# Side-chain swaps in a minibinder for 3-dehydroquinate dehydratase

The target is bacterial 3-dehydroquinate dehydratase: MNILVINGPNTNMFGVAQTKIFGNITLGDIENKIKEAALGSAKVSFFQSNHEGAIIDRIHRAYDESIDYIIINAGAYAHTSIAIRDAFLATNIPFIEVHMSNIYAREDFRNKSYLSDIALGVITGFGDNSYILALAHLLSIEKRNNN

The starting binder: MSSEFKIVRTTRFTVGGDDYIKYVLKKENGQKAIIIINLDGDIDYEELYKTFVKILNSGDGDEDIVINIPLVKSQEDFDELQKYIKED

Folding the sequences together gives this model.
Amino acid sequence: MNILVINGPNTNMFGVAQTKIFGNITLGDIENKIKEAALGSAKVSFFQSNHEGAIIDRIHRAYDESIDYIIINAGAYAHTSIAIRDAFLATNIPFIEVHMSNIYAREDFRNKSYLSDIALGVITGFGDNSYILALAHLLSIEKRNNN
Amino acid sequence: MSSEFKIVRTTRFTVGGDDYIKYVLKKENGQKAIIIINLDGDIDYEELYKTFVKILNSGDGDEDIVINIPLVKSQEDFDELQKYIKED
Repeated sequence: MNILVINGPNTNMFGVAQTKIFGNITLGDIENKIKEAALGSAKVSFFQSNHEGAIIDRIHRAYDESIDYIIINAGAYAHTSIAIRDAFLATNIPFIEVHMSNIYAREDFRNKSYLSDIALGVITGFGDNSYILALAHLLSIEKRNNN
Repeated sequence: MSSEFKIVRTTRFTVGGDDYIKYVLKKENGQKAIIIINLDGDIDYEELYKTFVKILNSGDGDEDIVINIPLVKSQEDFDELQKYIKED
């Protein structure tokens, strides 16, 4: 099973900025936790960009690479990007949307996501473990499919 | 042990013709977790719930957690599901 983890704008600043909201863990630390949790069960690759078009291009390449699932923290683009939404619709790659903070407890404009209604699931508010919960769900789906 | 999530409410409901289960869990520190799972999907929701709770109990934090596995195909149904999150 091939999983791609996409991280959107400003996620490269985890552990550096806004640590009261996102904690002290870095994106590299999160990647290592995901690799460890997936060891022996899934092949995981990682991509981060602040550029909307680069994320779209990465989703398109995932289609050509036969990526089975995406875990995405789209950052602010979750709340603004019809273009990323359309990239998922065009490629039909199943994905889980994650947020490190509880988006339902922040500004009103974060209550709405252009990704959530087409995602397999939405997980928010558990910091870096939001990614681990998403991975656990994907591993559960794949185990059932393989019998 | 004092950091374990405990169920405070379980609700079963229907949206868009599908059945769902909502678990509301709390820790002693007041941290809340909401888990919503579509029962009409091809998912063993009891096994999934147990897996989620094991991970929830292994972490620390003080922010409320929402896990929503809706398997919906319309924005209208998803928007209705959001009411169950905000209700708690």

Every structure here is predicted, and every verdict on binding is computed from those structures, not measured.

## Phe52Leu

Can leucine replace Phe52, which lies in the binder's first helix against target Leu133 and His137? The swap is predicted to diminish binding sharply, and the model cannot place the mutant reliably. Leucine is still hydrophobic, but probably cannot fill the space of the broad ring.

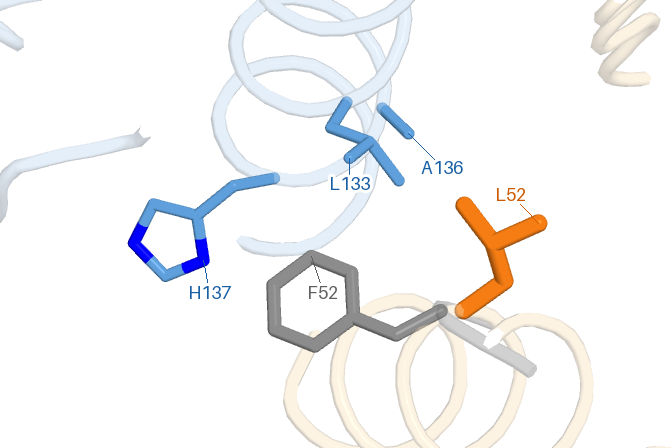
Phe52Leu near target Leu133, Ala136 and His137, with the old side chain gray, the new one orange and the target's residues blue. Only one of the repeated predictions is pictured each time, with dashes for its possible hydrogen bonds; only those that persist from model to model count as bonds in the text.

## Leu48Gln

One turn earlier, binder Leu48 also rests on target His137, so how does glutamine fare there? The calculation disfavors it. No dependable pose emerges, perhaps because a polar amide covers the histidine ring less well than leucine does.

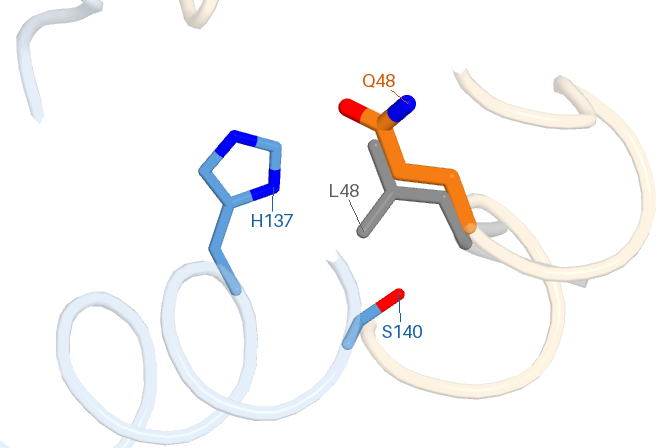
Leu48Gln beside target His137 and Ser140.

## Leu71Lys

Binder Leu71, in a loop, only grazes target Leu120. What does lysine do here? It is predicted to boost binding greatly, and this mutant becomes the baseline. Lys71 makes no lasting target contact, but binder Ile43 now meets target His137, and the backbone of binder Asp64 hydrogen-bonds to target Asn102. The benefit may be indirect, with a water-loving residue helping the loop settle.

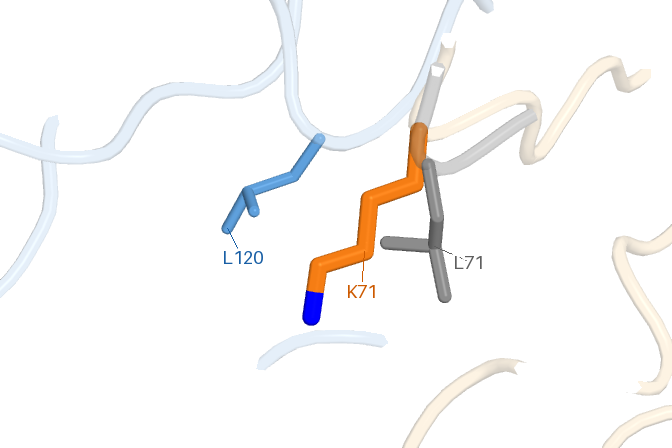
Leu71Lys next to target Leu120.

## Gly61Ser

What if the binder's loop residue Gly61, which has no stable target contact, becomes serine? By the model, this mutant is far less likely to bind. Yet Ser61 hydrogen-bonds to the backbone of target Gly125 and touches Phe126, while binder Ile69 gains contact with target Ile123. These additions don't explain the loss; the loop may need a backbone shape that suits glycine.

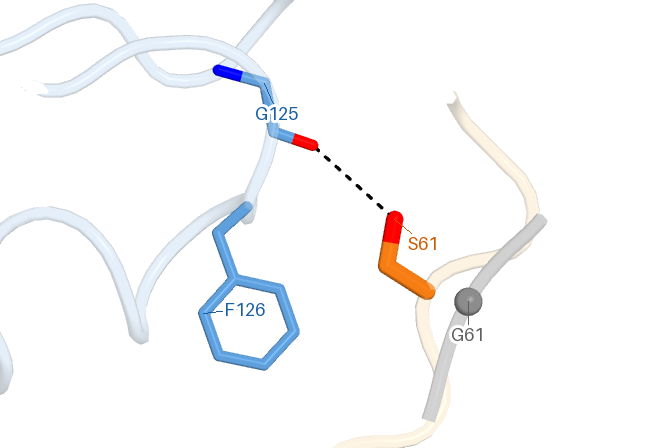
Gly61Ser with target Gly125 and Phe126.

## Leu48Gly

What happens when binder Leu48, lying against target His137, loses its side chain altogether? The calculation strongly disfavors glycine and leaves the binding pose uncertain. As with glutamine, a hydrophobic contact is presumably lost, and glycine may also loosen the helix.

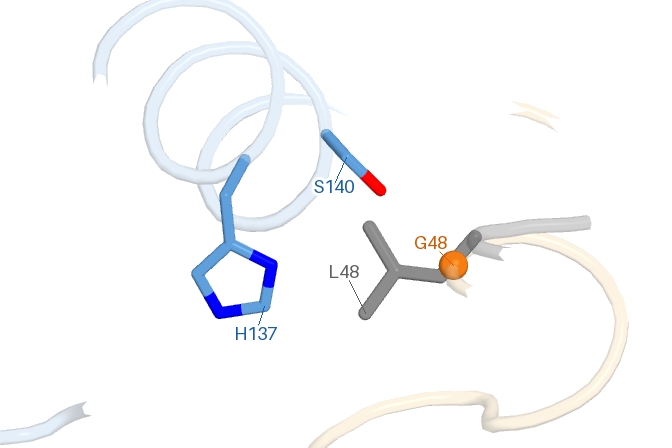
Leu48Gly near target His137 and Ser140.

## Ile55Tyr

Binder Ile55, in the first helix, nestles against target Ile132 and Leu133. How does tyrosine compare? Predicted binding drops steeply, with no trustworthy placement of the binder. This hydrophobic patch seems to suit isoleucine's compact, branched shape better than a long ring.

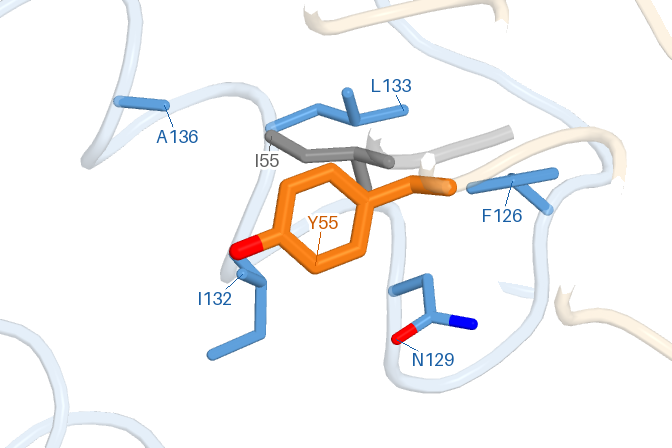
Ile55Tyr among target Phe126, Asn129, Ile132, Leu133 and Ala136.

## Ile65Phe

Can phenylalanine take over from Ile65, which touches target Phe126 from the binder's fourth strand? The model finds the mutant much less likely to bind and cannot settle on a pose. Aromatic rings can pair well, but this one may crowd the spot where binder and target strands meet.

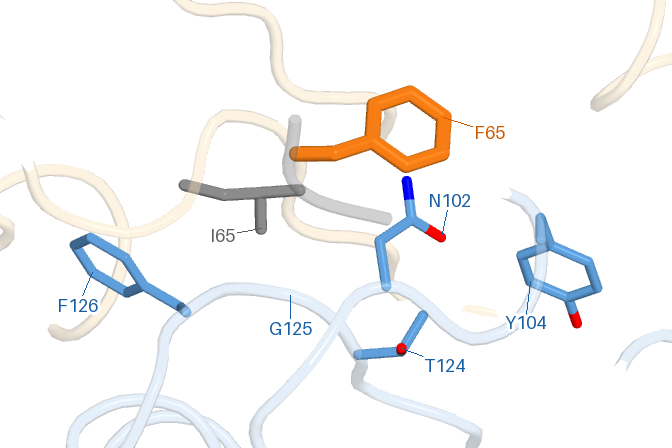
Ile65Phe, overlaid on the earlier pose, with target Asn102, Tyr104, Thr124, Gly125 and Phe126.

## Leu56Lys

Leu56 contacts that same target Phe126 from the binder's first helix. What does lysine make of this position? The swap is heavily disfavored by the calculation, which yields no convincing complex. Putting a charge into a hydrophobic contact probably costs too much lost hydration.

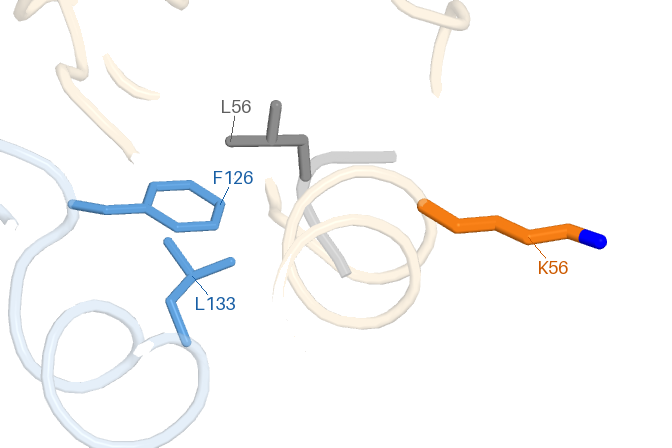
Leu56Lys, overlaid on the earlier pose, near target Phe126 and Leu133.

## Pro70Lys

The binder's loop residue Pro70 brushes target Ala119, Leu120 and Gly121. How does lysine behave in its place? It is predicted to boost binding and joins the baseline.

Lys70 lies against target Asp117, hydrogen-bonds to the backbone of Ser116, Asp117 and Ala119, and pairs backbone to backbone with Leu120. The likely reason is that lysine offers both an amino tip and the backbone NH that proline lacks. Elsewhere, binder Asp44 and Glu47 form salt bridges with target Arg144, while binder Ile43 leaves target His137.

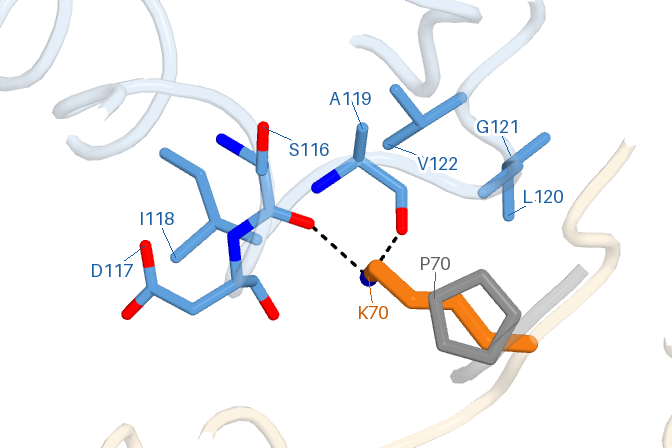
Pro70Lys along target Ser116 through Val122.

## Phe78His

Could histidine stand in for Phe78, which rests on target Ser116 and Asp117 from the binder's second helix? By the model, binding becomes less likely. His78 keeps both contacts and adds a hydrogen bond to Ser116. However, binder Lys70 loses its hold on target Asp117, and binder Asp44 its bridge to target Arg144. The polar ring may disturb the neighboring lysine's network.

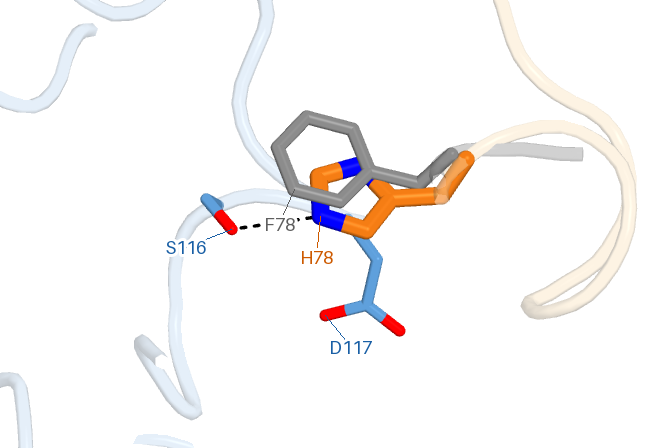
Phe78His against target Ser116 and Asp117.

## Val72Arg

What about arginine for the binder's loop residue Val72, which just skims target Asp117? The calculation favors the swap, so it is carried forward. Arg72 reaches target Ile118, and binder Lys73 gains a backbone-to-backbone hydrogen bond with target Asp117. Better seating of the loop plausibly outweighs the loss of the salt bridges from binder Asp44 and Glu47 to target Arg144.

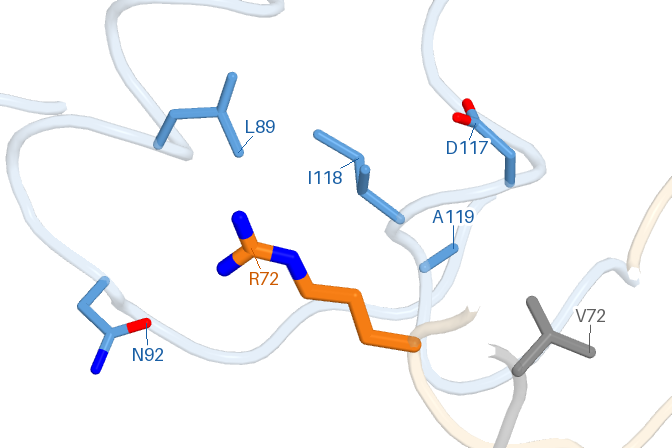
Val72Arg, with the old binder overlaid on the new pose, near target Leu89, Asn92, Asp117, Ile118 and Ala119.

## Ile55Met

Binder Ile55 now touches target Asn129 as well as Ile132 and Leu133. How does flexible methionine do here? It is predicted to diminish binding severely, and the binder's position becomes unclear. Together with the tyrosine result, this suggests that the site needs isoleucine's shape as well as its hydrophobicity.

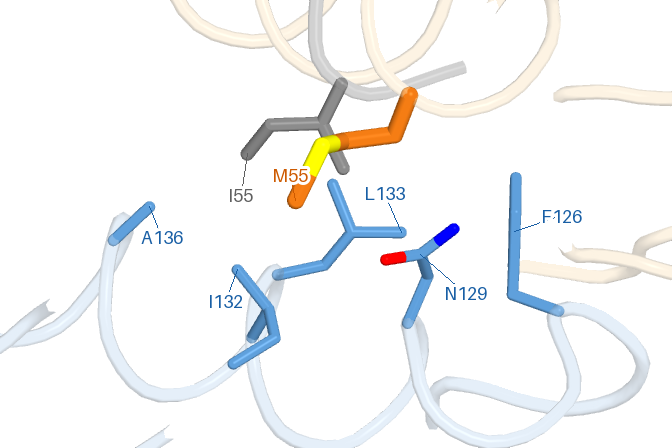
Ile55Met among target Phe126, Asn129, Ile132, Leu133 and Ala136.

## Asn68Ile

Asn68, on the binder's fourth strand, pairs with target Val122 through the backbone alone. What changes with isoleucine? The mutant is more likely to bind, by the model, and becomes the baseline.

Ile68 keeps the backbone bond and adds side-chain contact with Val122, which binder Phe78 now touches too. Binder Glu63 gains contact with target Asn102, and the backbone of binder Gln75 bonds to target Asp117, though binder Gln82 loses its hydrogen bond to target Tyr104. Isoleucine suits strands, and probably completes a small hydrophobic cluster here.

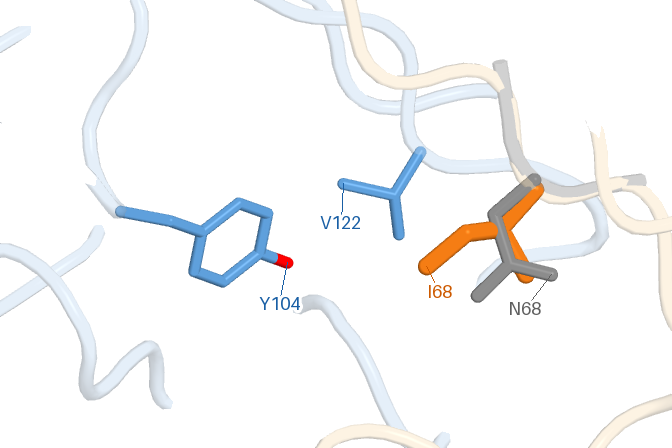
Asn68Ile beside target Tyr104 and Val122.

## Asp42Asn

The binder's loop residue Asp42 hydrogen-bonds to target Arg144 through its backbone. Does its charge matter? With asparagine, predicted binding is about the same, and the baseline stays. The bond survives, presumably because it doesn't rely on the side chain.

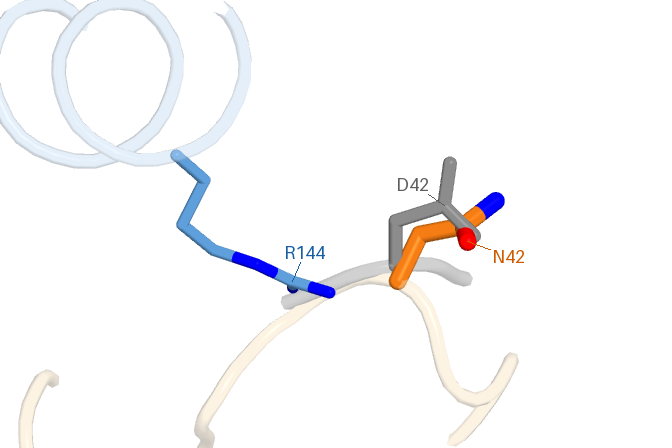
Asp42Asn next to target Arg144.

## Ile7Val

What comes of trimming Ile7, on the binder's first strand and without steady target contact, to valine? The calculation is essentially indifferent, and the swap is not kept. Val7 also stays clear of the target, which likely explains the result, although binder Gln75 loses its backbone bond to target Asp117.

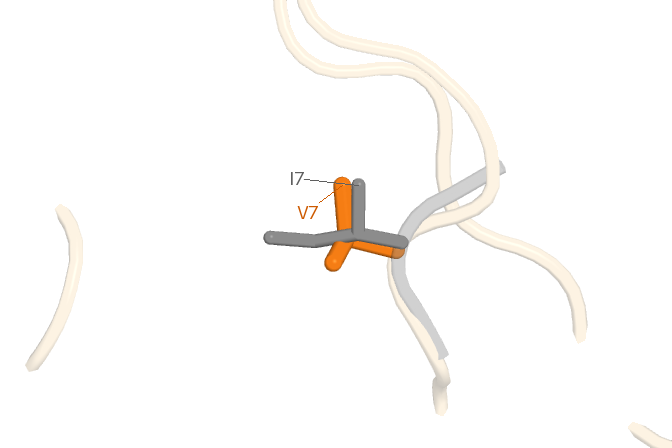
Ile7Val, with no target residue close enough to draw.

## Lys73Tyr

In the binder's loop, Lys73 bonds backbone to backbone with target Asp117. How does tyrosine fare? It is disfavored by the calculation. The backbone bond remains, but binder Phe78 slips off target Val122. That may contribute, though the contacts offer no clear link to the new ring.

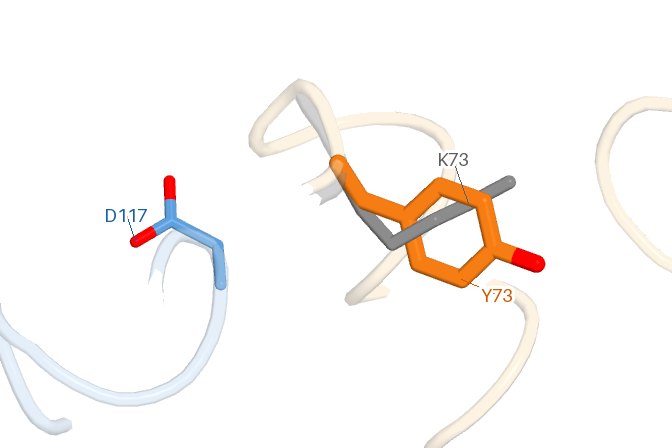
Lys73Tyr beside target Asp117.

## Gln82Leu

From the binder's second helix, Gln82 touches target Tyr104 and hydrogen-bonds to the backbone of Asn111. What does leucine bring? Predicted binding hardly moves, so glutamine stays. Leu82 keeps the Tyr104 contact but drops the hydrogen bond. Binder Glu63, Ile68 and Gln75 also lose interactions with target Asn102, Val122 and Asp117, respectively. Hydrophobic contact with the tyrosine may compensate.

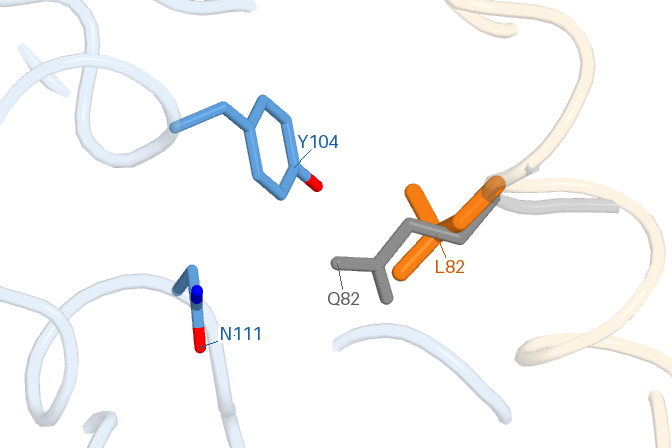
Gln82Leu with target Tyr104 and Asn111.

## The resulting binder

The best design overall carries Asn68Ile/Pro70Lys/Leu71Lys/Val72Arg. It has a confidently modelled interface and is predicted to be far more likely to bind than the starting binder.

Its sequence: MSSEFKIVRTTRFTVGGDDYIKYVLKKENGQKAIIIINLDGDIDYEELYKTFVKILNSGDGDEDIVIIIKKRKSQEDFDELQKYIKED

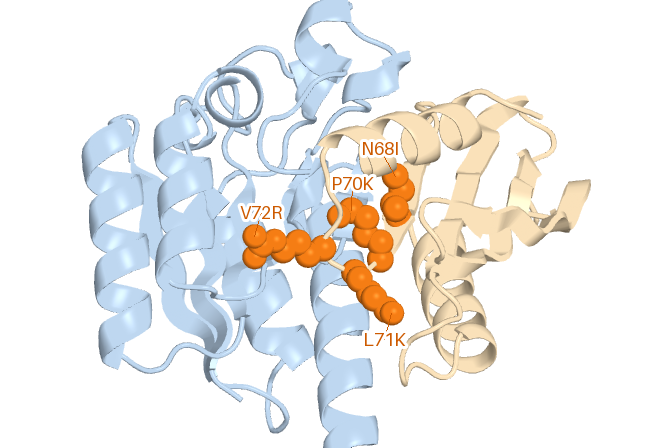
The final complex, with the target pale blue, the binder pale orange and side chains that differ from the start as orange spheres.

## What this target wants

The predictions favor closely fitted hydrophobic residues against target Phe126, Ile132, Leu133 and His137: binder Leu48, Phe52, Ile55, Leu56 and Ile65. Every replacement tried there is disfavored, even the hydrophobic ones.

They also favor a binder strand paired with target Val122 and Thr124, with a branched hydrophobic side chain at binder position 68. In the following loop, long, positively charged residues do well: Lys70 bonds to the target backbone from Ser116 to Leu120, Arg72 lies against target Ile118, and Lys71 seems to help indirectly. Nearby, binder Lys73 is preferred to tyrosine and Phe78 to histidine, while positions 7, 42 and 82 tolerate the swaps tried.

By these calculations, avoid shrinking, enlarging or adding polarity to the first helix's hydrophobic face, and keep binder Gly61. Don't judge a swap by a new hydrogen bond alone: Ser61 and His78 each add one, and both are predicted to diminish binding.